Antibody Fv variants against a Burkholderiaceae transcriptional regulator

Target, a transcriptional regulator from Burkholderiaceae (possibly a single domain): MRSDSTRFRIDPTPRRADGEYMAHARISANRADGSEYDVHMSGDLAGFELREDAIDYAKGWAQQWLHARFG

Starting Fv, numbered sequentially along each chain: VH: EVQLVQSGAEVKKPGASVKVSCKASGYTFTSYIIHWVRQAPGQGLEWIGYIRARRGRATYARKFQGRVTMTADTSTSTVYMELSSLRSEDTAVYYCARQGYSSSRPLDYWGQGTLVTVSS VL: DVQVTQSPSSLSASVGDRVTITCRSSQSLSFSWSYNKLSWYLHKPGKAPQLLIYEASNRASGVPDRFSGSGSGTDFTLTISSLQPEDFATYYCQQSLLFPLTFGQGTKVEIK

Co-folded model of the target and the binder:
């Protein structure tokens, strides 16, 4: 039985767009040799006035995306 | 004091459109998001979407995409929600609500509600 | 979509009773670095909904201290420590982690 050894990283750094913070998520993981690779890039998700709100949204989105695919 | 005052009740036939207004006062209108939420008779609360007052940009729940349009008029501090192709199941009280600045995005002030009745 | 489910759907209680309403989310509404994305509302027929609690545990301005919220992750509780006649209403939890925003089905509190 294969245990899940993959550790995912979520980069929720927003994009600035038209005076807003656009929620955006980059999901990455490490290869066996320790190098990082991109698993998924969300694209633009939703715009927020506050940077913290965009970050929180992107984290939640990425967590749901990972759960749906890797359980 | 923050107030959201909505337009009066409407009676519509199926297939028509309705446009509900929500006039804001007591705060900087362009600094806040306004949400629209409805409650059909005997039902819970259902989110429709929101509009960013400053640029008039809206996001809609998928269920309403294509039938709802939200706009904002900064000169009158008023947001509008127009729902088209009305059906009997669109009968509900429609609320506008302001999003607070907390990270939980609470709906901190609500309008009094506008009853829209759709009947043949 | 993130679902939130309330329990019970209704209850009857006497003035002075302690009332507890629970809300369960289909996914975590918090992260180790972040606040809970959950709010509670009070709604009476013919009136606008009123924000009671935000970030799961913070009382909104003007809300009496008999109202308190607790919980994190997927399990949340609204408590009314001593029920008053004006507290008969339907109570809703609401998640704001992801769009669409979703509300619990409501808990109707009836005063005996």
């Amino acid at each position: 039985m294969r245990s899940d050894s993959t550790r995912f990283r979520i980069d929720p750094t927003p994009r600035r767009a038209d005076g807003e913070y656009m929620a955006h998520a980059r999901i990455s993981a490490n290869r066996a040799d320790g190098s990082e690779y991109d698993v998924h890039m969300s694209g633009d998700l939703a715009g927020f006035e506050l940077r913290e709100d965009a970050i929180d949204y992107a984290k939640g989105w990425a967590q749901q995306w990972l759960h749906a695919r890797f359980g | 004091e923050v107030q959201l005052v909505q337009s009066g009740a409407e009676v519509k036939k199926p297939g028509a459109s309705v446009k509900v207004s929500c006039k804001a006062s007591g705060y900087t209108f362009t600094s806040y998001i306004i949400h629209w939420v409805r409650q059909a008779p005997g039902q819970g609360l259902e989110w429709i979407g929101y509009i960013r007052a400053r640029r008039g940009r809206a996001t809609y729940a998928r269920k309403f995409q294509g039938r709802v349009t939200m706009t904002a008029d900064t000169s009158t501090s008023t947001v509008y929600m127009e729902l088209s192709s009305l059906r009997s199941e669109d009968t509900a009280v429609y609320y506008c609500a302001r999003q607070g600045y907390s990270s939980s995005r609470p709906l901190d002030y609500w309008g009094q509600g506008t009853l829209v009745t759709v009947s043949s | 979509d993130v679902q939130v489910t309330q329990s019970p759907s209704s209850l009857s209680a006497s003035v002075g009773d302690r009332v507890t309403i629970t809300c369960r989310s289909s996914q975590s509404l918090s992260f180790s670095w972040s606040y809970n994305k959950l709010s509670w509302y009070l709604h009476k027929p013919g009136k606008a909904p009123q924000l009671l609690i935000y970030e799961a545990s913070n009382r909104a301005s003007g809300v009496p201290d008999r109202f308190s919220g607790s919980g994190s992750g997927t399990d949340f509780t609204l408590t009314i420590s001593s029920l008053q006649p004006e507290d008969f209403a339907t109570y809703y939890c609401q998640q704001s982690l992801l769009f669409p925003l979703t509300f619990g089905q409501g808990t109707k509190v009836e005063i005996k």

All structures and binding outcomes here came from computation, not experiment.

Candidate 1 was VH p.Arg105Tyr + VL p.Trp33Tyr. The arginine had rested against target Phe48, while the tryptophan had no stable contact. Together, the substitutions hurt predicted binding. No reliable pose emerged, and neither change could be blamed alone, so the starting design remained the current lead.

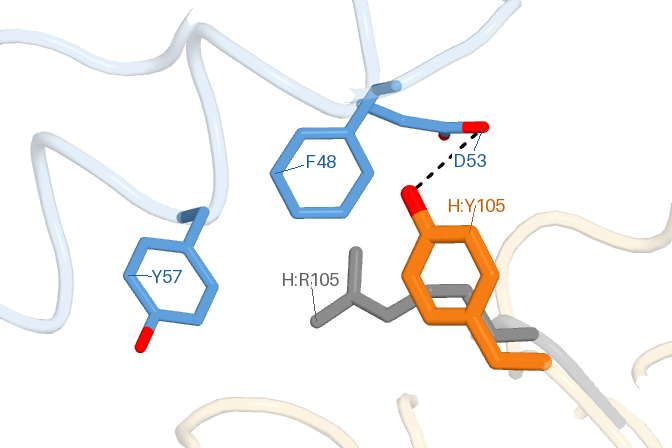
VH p.Arg105Tyr near target Phe48, Asp53 and Tyr57, with the old side chain gray, the new one orange and target residues blue. Dashes in these pictures mark polar contacts in a single prediction; some don't hold up in repeat predictions, and the text doesn't count them.

Candidate 2 was VL p.Phe31Leu, replacing a ring that lay against target Lys59, Gly60 and Gln63. Our calculations indicated that it was roughly neutral toward complex formation, and it was not kept. Leucine touched only Gly60. VL Ser34 gained a hydrogen bond to target Asp56, while VH Arg52 and Arg105 left target Phe48, so gains and losses may have cancelled.

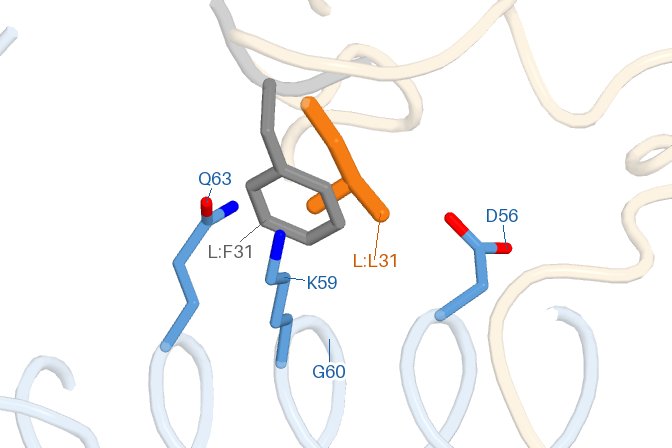
VL p.Phe31Leu with target Asp56, Lys59, Gly60 and Gln63.

Candidate 3 was VL p.Trp33Glu, at a CDR-L1 position without a consistent target partner. Judged against the current lead, it diminished predicted binding. The complex could not be modelled with confidence, and the contacts did not explain the loss.

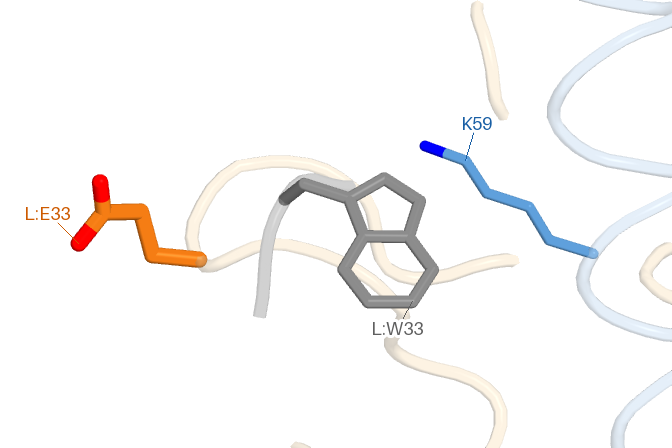
VL p.Trp33Glu, overlaid on the earlier pose, near target Lys59.

Candidate 4 was VH p.Arg57Glu + VL p.Phe31Leu. The arginine had packed and formed a salt bridge with target Asp18, and the phenylalanine had touched target Lys59, Gly60 and Gln63. When assessed computationally, the binder underperformed the current lead. It had no dependable pose. Since the leucine alone had been neutral, repulsion between glutamate and Asp18 was the likelier cause.

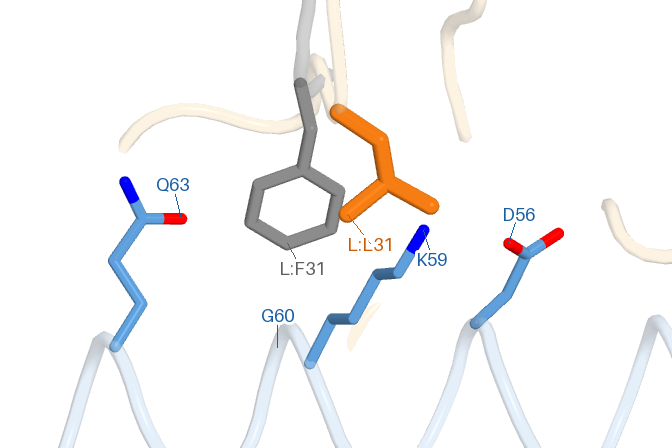
VL p.Phe31Leu, overlaid on the earlier pose, with target Asp56, Lys59, Gly60 and Gln63.

Candidate 5 was VL p.Phe31Asn, exchanging the ring on target Lys59, Gly60 and Gln63 for a small amide. This CDR-L1 substitution weakened predicted binding. No trustworthy pose resulted. Given that leucine had been tolerated, this stretch of helix probably preferred a hydrophobic partner.

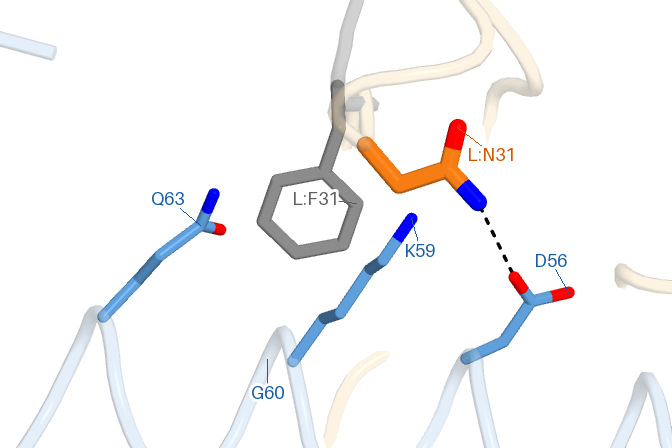
VL p.Phe31Asn with target Asp56, Lys59, Gly60 and Gln63.

Candidate 6 was VH p.Arg57Gly, removing the side chain paired with target Asp18. The change was predicted to hurt binding. The pose was uncertain. Glycine introduced no repulsion, so the missing salt bridge plausibly mattered in itself, although added loop flexibility could have contributed.

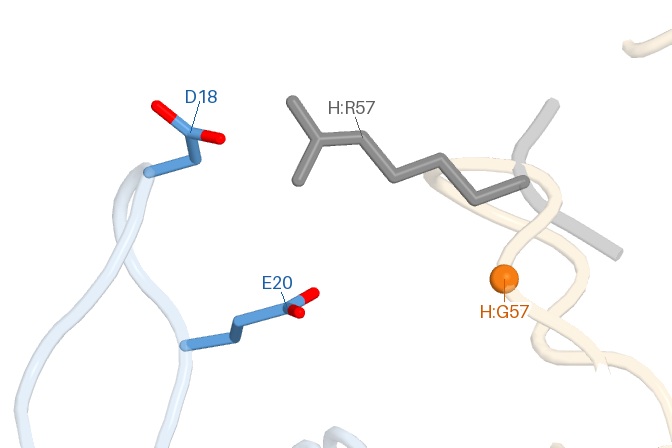
VH p.Arg57Gly with target Asp18 and Glu20.

Candidate 7 was VL p.Gln27Thr. The glutamine had packed against target Gln64 and hydrogen-bonded to it. Our calculations indicated that the substitution favored complex formation, making this the current lead. Threonine kept only the packing, while VL Trp33 reached target Gln63 and VL Ser34 hydrogen-bonded to target Asp56. VH Arg105, VL Phe31 and VL Lys37 lost packing with target Phe48, Lys59 and Asp56, respectively. The shorter, branched residue may have let CDR-L1 settle more favorably.

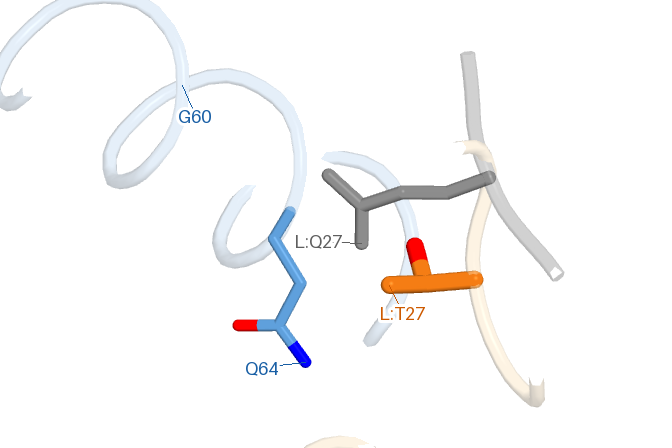
VL p.Gln27Thr with target Gly60 and Gln64.

Candidate 8 was VL p.Lys37Arg, at a lysine salt-bridged to target Asp56. Relative to the current lead, it conferred poorer modelled binding. Arginine retained the bridge, so the contacts offered no explanation, though its bulkier tip may have fitted less well.

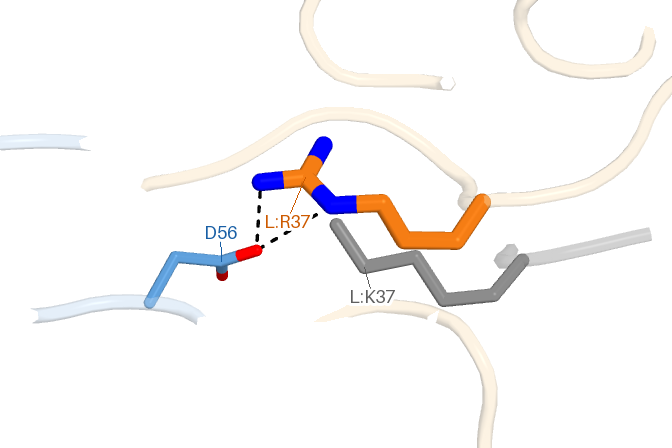
VL p.Lys37Arg with target Asp56.

Candidate 9 was VL p.Phe31Leu, with the ring now touching target Gly60 and Gln63. On assessment, the binder was predicted to perform like the current lead and was not kept. Leucine preserved those contacts, suggesting that aromaticity was dispensable, although VL Trp33 lost its contact with target Gln63.

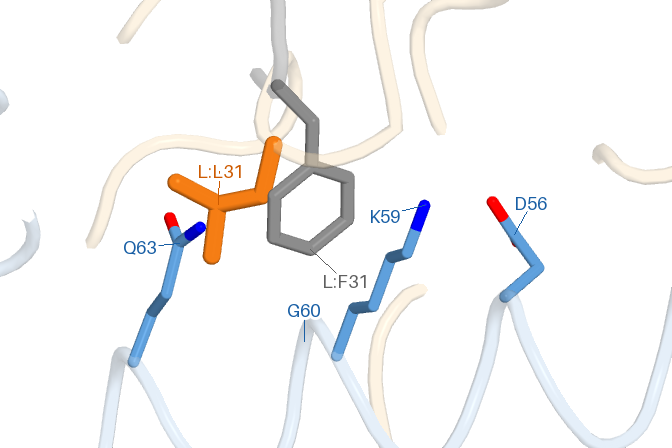
VL p.Phe31Leu beside target Asp56, Lys59, Gly60 and Gln63.

Candidate 10 was VH p.Ser104Arg, replacing a serine with no lasting target contact. This CDR-H3 substitution strengthened predicted binding and was carried forward. Arginine only grazed target Asp53, but VH Tyr101 now met target Leu50, VH Ser102 hydrogen-bonded to Asp53, and VH Ser103 lay against target Phe48. VL Ser34 lost its bond to target Asp56. The added positive charge may have drawn the loop toward the acidic helix.

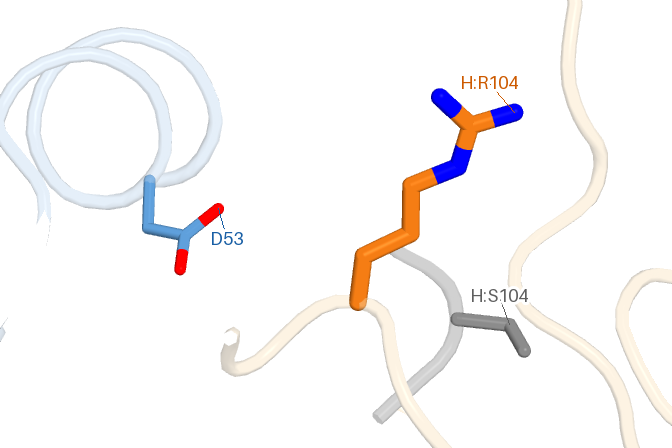
VH p.Ser104Arg near target Asp53, with the earlier binder overlaid on the new pose.

Candidate 11 was VH p.Ile33Gln + VH p.Arg52Lys. The isoleucine had no stable contact, while the arginine had a salt bridge to target Glu20 and packed against target Phe48 and Glu49. The pair helped predicted binding, and both entered the current lead. Lysine kept the bridge and hydrogen-bonded to the backbone of target Gly47, while glutamine found no steady partner. VH Tyr101 gained a hydrogen bond to target Glu49, and VH Arg104 a salt bridge to target Asp56. Improved CDR-H3 seating was a possible reason, but neither substitution could be credited alone.

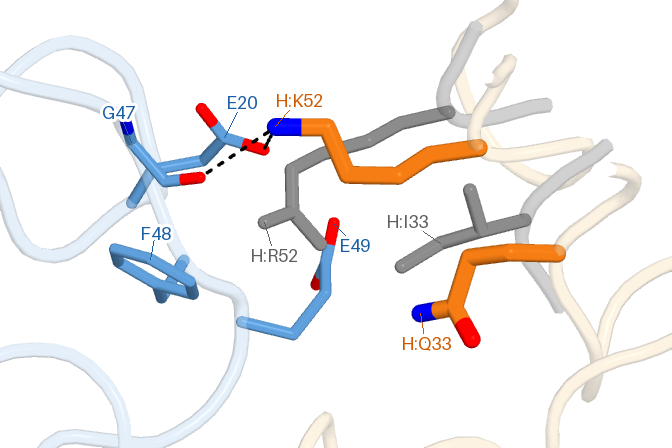
VH p.Ile33Gln + VH p.Arg52Lys with target Glu20, Gly47, Phe48 and Glu49.

Candidate 12 was VL p.Leu98Thr. The leucine had nestled among target Tyr57, Gly60, Trp61 and Gln64. Our calculations indicated that the substitution strongly disfavored complex formation. No reliable pose remained. Threonine was probably too short and polar to fill the aromatic-lined space beside Gly60.

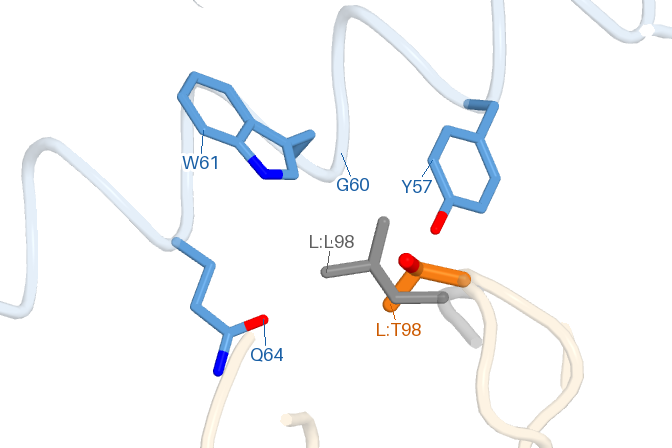
VL p.Leu98Thr, overlaid on the earlier pose, with target Tyr57, Gly60, Trp61 and Gln64.

Candidate 13 was VL p.Phe99Trp. The phenylalanine had contacted target Ala46, Phe48 and Tyr57, with its backbone hydrogen-bonded to Tyr57. Judged against the current lead, the change reduced predicted binding. Tryptophan kept the packing but lost the bond, perhaps because its larger ring displaced the backbone. VL Lys37 gained packing with target Asp56, while VH Arg55 lost packing with target Gly19.

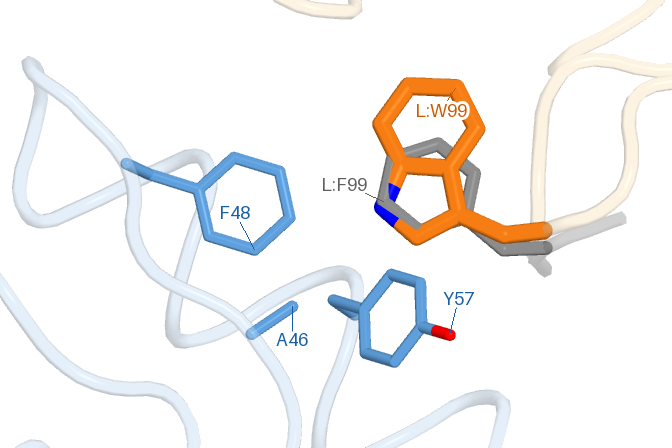
VL p.Phe99Trp with target Ala46, Phe48 and Tyr57.

Candidate 14 was VL p.Phe31Leu, at a ring that by now touched only target Gly60. Assessed computationally, the binder outperformed the current lead and replaced it. Leucine lay against target Asp56 and Lys59, VH Arg104 added a salt bridge to target Glu52, and VH Ser103 left target Phe48. The intervening VH changes may have shifted the interface enough for this previously neutral substitution to help.

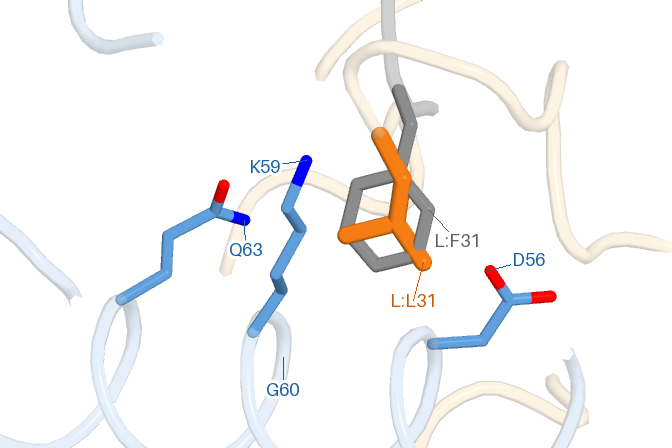
VL p.Phe31Leu near target Asp56, Lys59, Gly60 and Gln63.

Candidate 15 was VH p.Lys52Arg. The lysine had a salt bridge to target Glu20, a hydrogen bond to the target Gly47 backbone and packing with target Glu49. This CDR-H2 reversion left predicted binding about as it was, so lysine stayed. Arginine kept the bridge and packed against target Glu20, Phe48 and Glu49, without the Gly47 bond. VH Arg54 gained packing with Glu49, while VH Arg104 lost its bridge to target Glu52. Either cation seemed adequate, hinting that VH Gln33 had contributed in candidate 11.

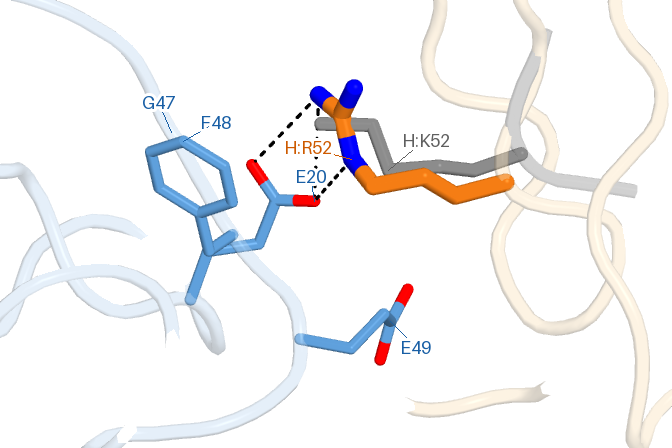
VH p.Lys52Arg with target Glu20, Gly47, Phe48 and Glu49.

Candidate 16 was VH p.Arg54Asn + VH p.Tyr101Pro. The arginine had formed a salt bridge with target Glu49, while the tyrosine had hydrogen-bonded to Glu49 and packed against it and target Leu50. The combination hurt predicted binding. Asparagine offered a hydrogen bond to Glu49, proline merely brushed target Leu50 and Asp53, and VH Arg57 lost its bond to the target Asp18 backbone. A looser hold around Glu49 was the likely cause, though the substitutions' effects could not be separated.

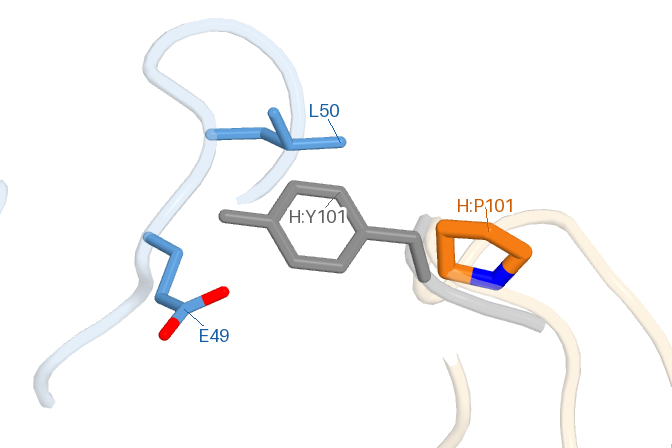
VH p.Tyr101Pro with target Glu49 and Leu50.

The best design overall was candidate 14, carrying VH p.Ile33Gln + p.Arg52Lys + p.Ser104Arg and VL p.Gln27Thr + p.Phe31Leu. Its predicted binding was far better than the starting design's, and its interface was modelled with confidence.

Final Fv: VH: EVQLVQSGAEVKKPGASVKVSCKASGYTFTSYQIHWVRQAPGQGLEWIGYIKARRGRATYARKFQGRVTMTADTSTSTVYMELSSLRSEDTAVYYCARQGYSSRRPLDYWGQGTLVTVSS VL: DVQVTQSPSSLSASVGDRVTITCRSSTSLSLSWSYNKLSWYLHKPGKAPQLLIYEASNRASGVPDRFSGSGSGTDFTLTISSLQPEDFATYYCQQSLLFPLTFGQGTKVEIK

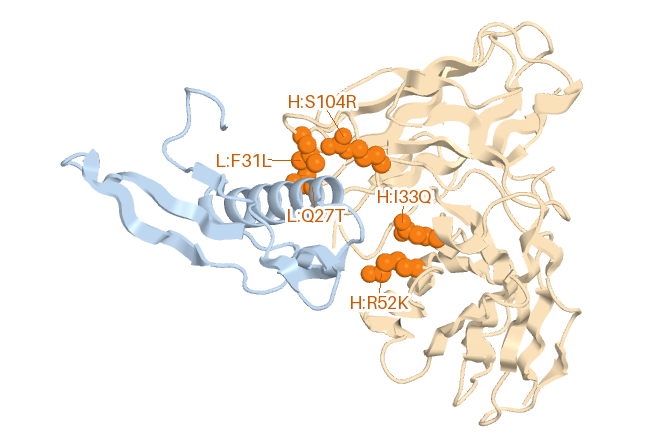
The whole final complex, with the target pale blue, the binder pale orange and side chains differing from the start as orange spheres.

The predictions favored positive VH side chains facing the target's acidic residues: Arg57 at target Asp18 and Glu20, lysine or arginine at position 52 by target Glu20, Arg54 at target Glu49, and Arg104 at target Glu52 and Asp56. VH Arg55 held the backbone of target Gly19, VH Tyr101 covered target Glu49 and Leu50, and VH Ser102 and Ser103 hydrogen-bonded to target Asp53. VH Gln33 accompanied these without a steady contact.

In VL, the predictions mainly favored well-fitted hydrophobic side chains: Leu98 between target Tyr57 and Trp61, Leu97 over target Gly60, Phe99 against target Ala46, Phe48 and Tyr57, and, with the final VH, Leu31 on target Asp56 and Lys59. Threonine was preferred at VL position 27, beside target Gln64. The predictions disfavored small polar residues at VL 31 and especially VL 98, enlarging VL Phe99 or Lys37, glutamate at VL 33, and removing or reversing the charge of VH Arg57.